Reading a nanobody interface with a HicB-like antitoxin

The nanobody covers a varied surface on its target, a HicB-like antitoxin domain-containing protein: strands bearing aromatic rings, a helix mixing hydrophobic and acidic side chains, and neighboring loops. Every structure and binding outcome here is computed, with no measurement behind it.

Target sequence: MKFAPKGKGSGVKSHIFKVVIEEDRFEDGRKAYHASCPALWGCHTWGHTAEEALANIQEAVELYVEDLRAAGEPIPVDPDRGAVEWPSPSVAINV

Starting nanobody: QVQLVESGGGLVQPGRSLRLSCAASGYSLSRHMMAWYRQAPGKQRELVASILFARITTYADSVKGRFTISRDNGKNTVYLQMNSLKPEDTAVYYCNVNGNEYWGQGTQVTVSS

Co-folded model of the target and the binder:
Amino acid sequence: MKFAPKGKGSGVKSHIFKVVIEEDRFEDGRKAYHASCPALWGCHTWGHTAEEALANIQEAVELYVEDLRAAGEPIPVDPDRGAVEWPSPSVAINV
Amino acid sequence: QVQLVESGGGLVQPGRSLRLSCAASGYSLSRHMMAWYRQAPGKQRELVASILFARITTYADSVKGRFTISRDNGKNTVYLQMNSLKPEDTAVYYCNVNGNEYWGQGTQVTVSS
């Protein structure tokens, strides 16, 4: 999961979101990978591989957060749905 | 409650085009994934295309390059442009929001000579 740094200053924080990737099916019966972000209502996408689904949901979460900020809405912090705020910059890697 | 109304289906010859529309009413869905599924007789309902934020799109391989999903958030409407139609595209096409819970009644597409 990539993290895009916020602007500079003493208050730089990270917002980290759990994502869920599950197997699903396309209309031709081939595997699809459904990706969702539980803390962001409506944030769902698919990919042909787990890697593609992960890349798609990462872009979706970034756009969703950008849209929330543009609308003046708070970025969700809900540990039960896997949305947390970390008080400093962070780096995430998938292993 | 969200209501979805599909339109634009019909009987067409192979190689022709159709444009399906799905109008959503009630709640603004600009942040929600919207999708087209289809169901042929005797088969399960299957994902054809999905769109999120008018940019993040996914297509089944069988329709890639022929079908285009798009949305107009001002009209709260999702479209499926279906070009180069084949008999195998014959199905009832359903609009969907968020992958499971909101479905329209469907619109029949029949591709036959």

Numbering is sequential along each chain, not by an antibody scheme. All substitutions are in the binder, and each variant is compared with its parent sequence, the best design so far.

What happens with R31P in CDR1 and F53Y in CDR2? Predicted binding is reduced. In the parent sequence, Arg31 forms salt bridges with target Asp67 and Glu73, while Phe53 rests against target Leu63 and Tyr64. Proline removes the charge and tyrosine adds a hydroxyl near a hydrophobic patch. Either could matter, but the variant has no reliable pose to inspect.

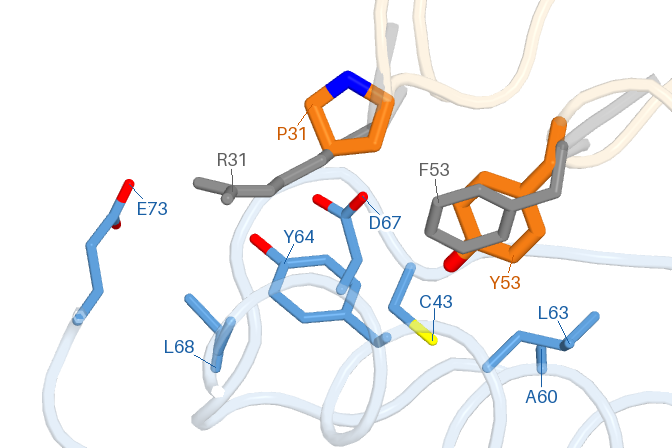
R31P and F53Y laid onto the parent pose near target Leu63, Tyr64, Asp67 and Glu73, with old side chains gray, new ones orange and target residues blue. These views use one predicted model apiece and draw its polar contacts as dashes; the text goes by what most predictions agree on, which may be fewer bonds.

How do Y27V in CDR1 and Y59H in CDR2 fare? Predicted binding is essentially unchanged, and the parent sequence stays. Valine loses tyrosine's contact with target Trp41. Histidine keeps the hydrogen bond to target His48, plausibly because position 59 makes it through its backbone.

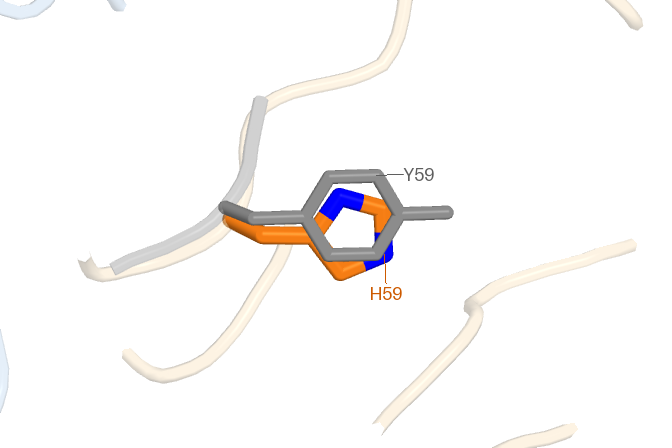
Y59H, with no target residue close enough to be drawn.

What about M33L in CDR1 with F53S? Computed binding goes down, and the binder's placement becomes uncertain. Its Met33 lay against target His44 and Trp46. Branched leucine may fit those rings less well, while serine gives up the aromatic surface that met the helix.

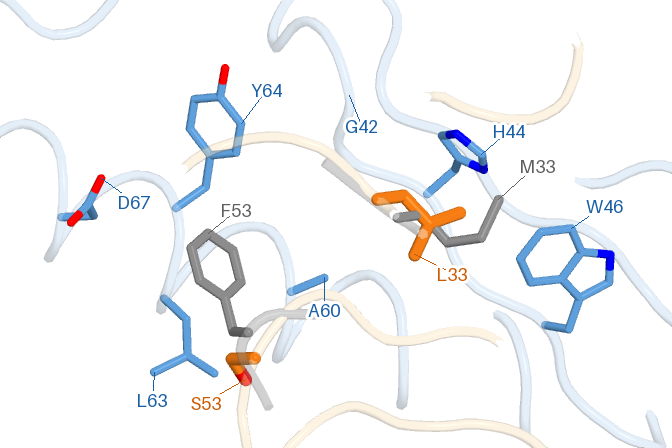
M33L and F53S with target His44, Trp46, Leu63 and Tyr64.

Does R31T with M33I help or hurt? The pair is expected to hurt. No dependable complex emerges, but threonine cannot replace arginine's salt bridges, and isoleucine may crowd the backbone hydrogen bond between binder position 33 and target Gly42.

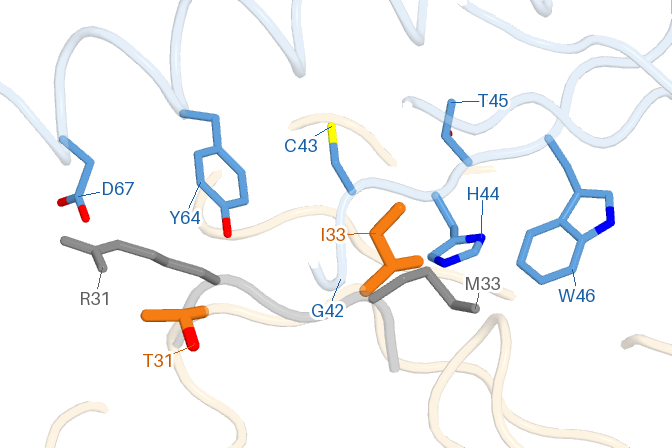
R31T and M33I laid onto the parent pose near target Gly42, His44, Trp46 and Asp67.

What follows from combining R31G, F53L and I56R? The combination is computed to be unfavorable, with its contacts unresolved. Binder Ile56, in CDR2, sat against Asn56, Glu59, Ala60 and Leu63 of the target helix. All three substitutions alter side chains facing that helix, so the blame cannot be divided.

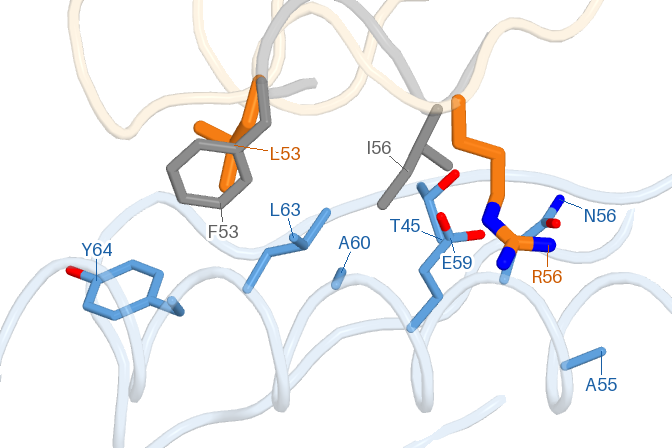
I56R and F53L laid onto the parent pose near target Asn56, Glu59, Ala60 and Leu63.

How does the binder respond to R55L in CDR2 and N98Y in CDR3? Predicted binding is reduced. Its Arg55 only grazed target Glu59 and Leu63, while its Asn98 lay against target His44. Lost charge or a bulky new ring could be responsible, though the pose is too uncertain to tell.

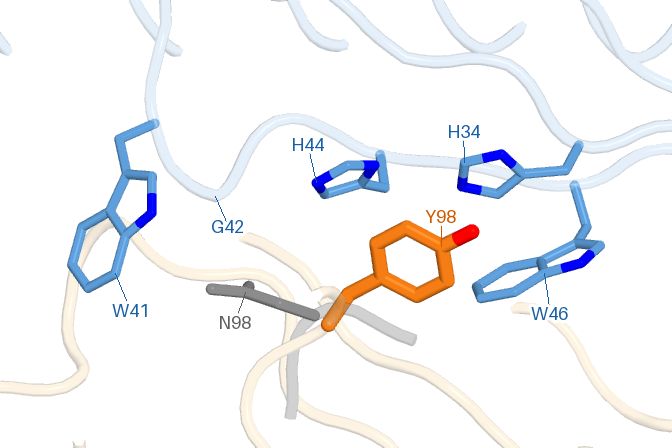
N98Y with target Trp41, Gly42 and His44.

What if CDR2 takes S50D, F53Y and Y59M together? The set is predicted to be deleterious and yields no trustworthy pose. Binder Ser50 touched target Trp46, and burying a charged aspartate against that ring may be costly, although its effect is not isolated.

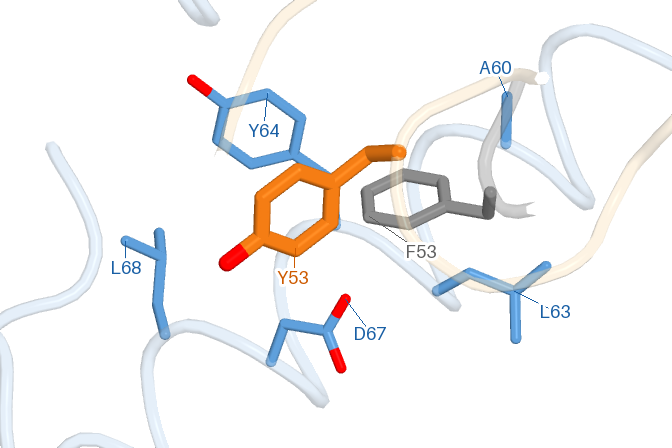
F53Y with target Leu63, Tyr64 and Asp67.

Where do H32I in CDR1, R55M and I56R lead? Computed binding goes down. Binder His32 contacted target Trp41 and Gly42, while the other substitutions shift a positive charge from the interface edge into isoleucine's packed site. That site may suit arginine poorly, but the new contacts cannot be assigned.

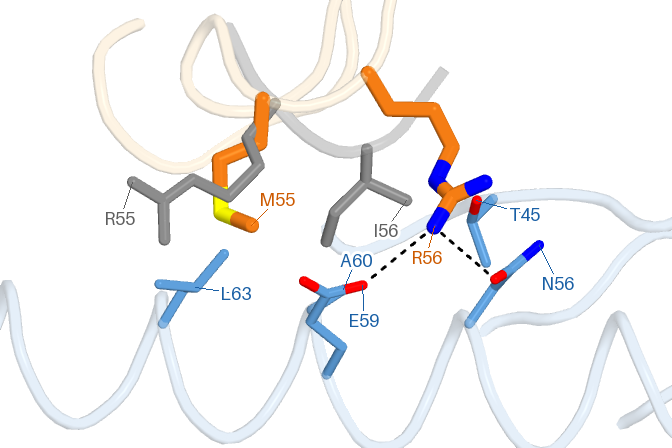
I56R and R55M with target Asn56, Glu59 and Leu63.

And F53L with I56R, leaving binder Arg31 intact? This is also expected to hurt, again without a settled pose. Losing Arg31 is therefore not required for a decline, which suggests that the helix prefers the original side chain at one or both positions.

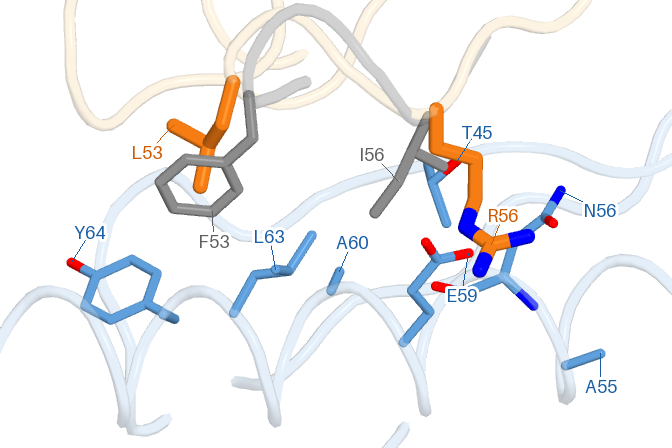
I56R and F53L laid onto the parent pose near target Glu59, Ala60, Leu63 and Tyr64.

What do the aromatic substitutions R31F, F53Y and Y59W do? Predicted binding is reduced, and the binder cannot be placed reliably. Phenylalanine offers packing surface but no charge for target Asp67 and Glu73. F53Y recurs in unfavorable variants too, so it remains a suspect.

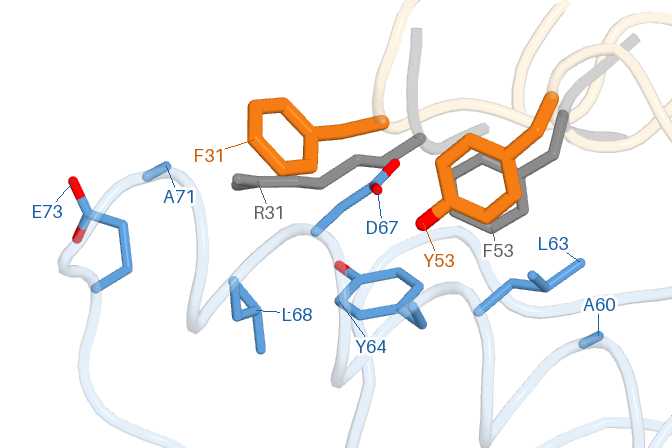
R31F and F53Y with target Leu63, Tyr64, Asp67 and Glu73.

What comes of H32I with M33Q? Predicted binding is greatly improved, and this variant becomes the parent sequence. Local contacts hardly explain it: binder position 32 still meets target Trp41 and Gly42, and glutamine keeps methionine's backbone bond to target Gly42 and its packing against His44 and Trp46.

Elsewhere, binder Tyr37 gains a hydrogen bond to target Asp24, binder Leu47 a backbone bond to target Arg25, and binder Phe53 a contact with target Asp67. Glutamine, unbranched near the backbone but polar at its tip, may let the interface settle better, though the credit belongs to the pair.

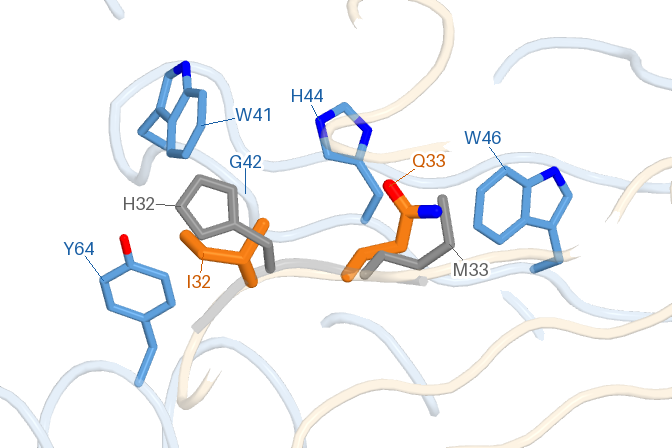
M33Q and H32I with target Trp41, Gly42, His44 and Trp46.

How do I32T and M34T in CDR1 compare with that parent? Computed binding goes up, and both are carried forward. Binder Thr32 touches target Trp41 and Gly42 as isoleucine did, and position 34 has no persistent target contact before or after. The contacts leave this gain unexplained.

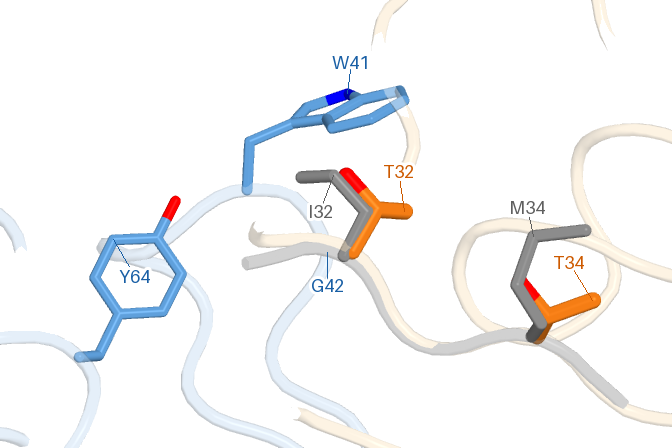
I32T and M34T with target Trp41, Gly42 and Tyr64.

What is the effect of L52A, R55K and T58S in CDR2? They are computed to be strongly unfavorable, leaving no credible pose. In the parent sequence, Leu52 touches target Cys43, Arg55 now pairs with target Glu59, and Thr58 lies against target Phe26 and Trp46, hydrogen bonding to the latter's backbone. Trimming all three side chains probably removes too much close packing.

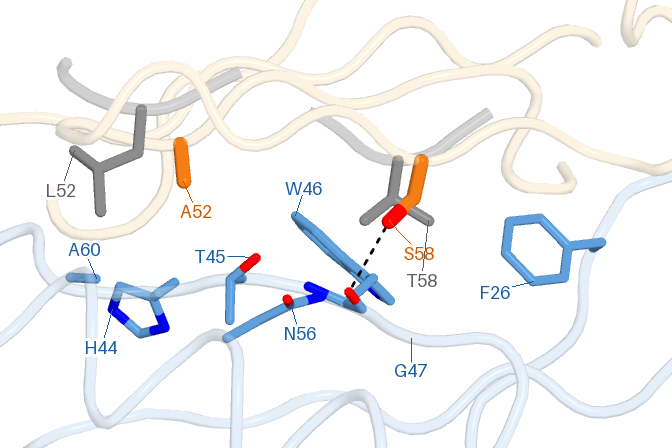
T58S and L52A with target Phe26, Thr45 and Trp46.

What about S50G with Y102W in CDR3? Predicted binding is sharply reduced, and the docking becomes unclear. Glycine removes the side chain that met target Trp46, while tryptophan enlarges the ring that met target Trp41. A gap at one site or crowding at the other could account for it.

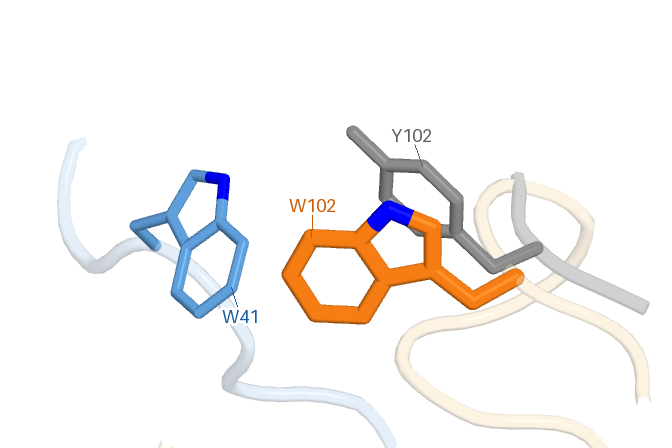
Y102W with target Trp41.

What happens with one substitution in each CDR, L29F, A54D and G99Y? Together they are predicted to be beneficial, and all enter the parent sequence. Binder Gly99 only brushed target His34, His44 and Trp46, whereas tyrosine packs against all of them and Asp24. Binder Arg31 also gains packing against target Asp67. Positions 29 and 54 make no lasting target contact in either form, so the new tyrosine ring is the likeliest contributor, though it is not tested alone.

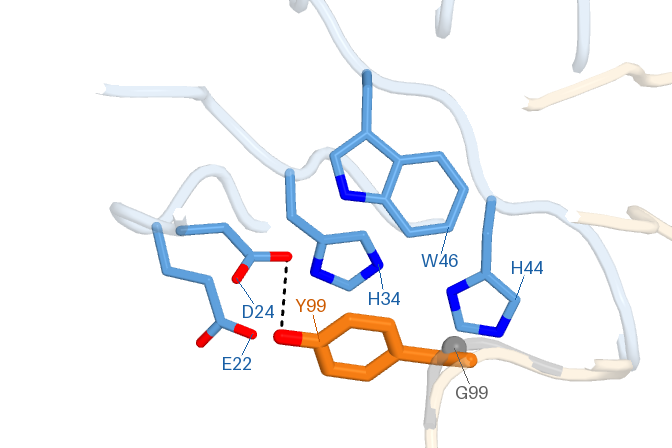
G99Y with target Asp24, His34, His44 and Trp46.

What if Q33M and Y99G restore two starting residues? Computed binding goes down steeply. Methionine keeps glutamine's contacts, and binder Leu52 gains one with target Ala60, but glycine retains only a faint touch on target His44. This supports a role for the tyrosine ring without excluding one for glutamine.

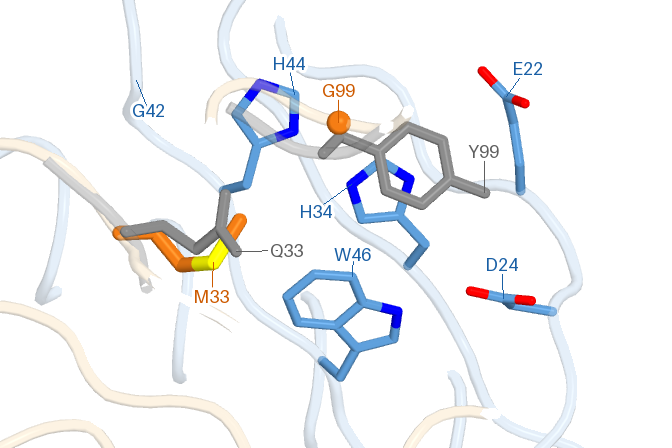
Q33M and Y99G with target Asp24, His34, Gly42, His44 and Trp46.

How do T58Q and Y99F fare? They are expected to hurt, so neither is kept. Glutamine preserves the packing and hydrogen bond with target Trp46 but trades target Phe26 for Thr45. Phenylalanine still meets target His34, His44 and Trp46 but loses Asp24. Either tyrosine's hydroxyl or threonine's compact fit may matter.

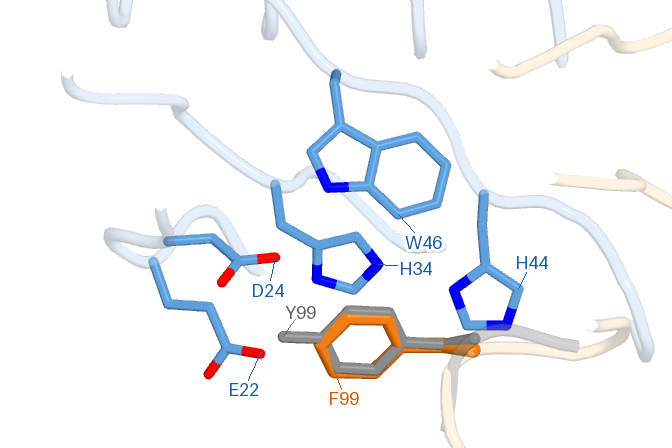
Y99F with target Asp24, His34, His44 and Trp46.

The best design overall carries L29F, H32T, M33Q, M34T, A54D and G99Y. Its modelled interface is confident, and predicted binding is greatly improved over the start.

Final nanobody: QVQLVESGGGLVQPGRSLRLSCAASGYSFSRTQTAWYRQAPGKQRELVASILFDRITTYADSVKGRFTISRDNGKNTVYLQMNSLKPEDTAVYYCNVNYNEYWGQGTQVTVSS

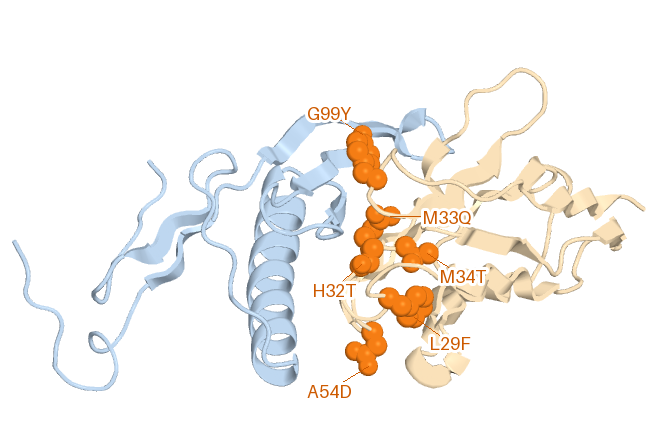
The final complex, with the target pale blue, the binder pale orange and side chains that differ from the start as orange spheres.

Against the target's strands, the predictions favor packing with polar tips: binder Gln33 and Tyr99 over target His44 and Trp46, with compact Ser50 and Thr58 alongside. Along the helix, they favor hydrophobic binder Phe53 and Ile56, flanked by Arg31 for target Asp67 and Glu73 and Arg55 for target Glu59. Binder Thr32, Asn98 and Tyr102 gather around target Trp41. The framework contributes too, with binder Arg38, Leu47 and Ser62 holding target Glu27, and binder Asp61 pairing with target Arg30.

The predictions disfavor variants that remove the charge at binder position 31, add charge at 50 or 56, replace Phe53, shrink the CDR2 contact residues, enlarge 98 or 102, or strip Tyr99 of its ring or hydroxyl. Because every variant combines substitutions, these single-position preferences remain inferences.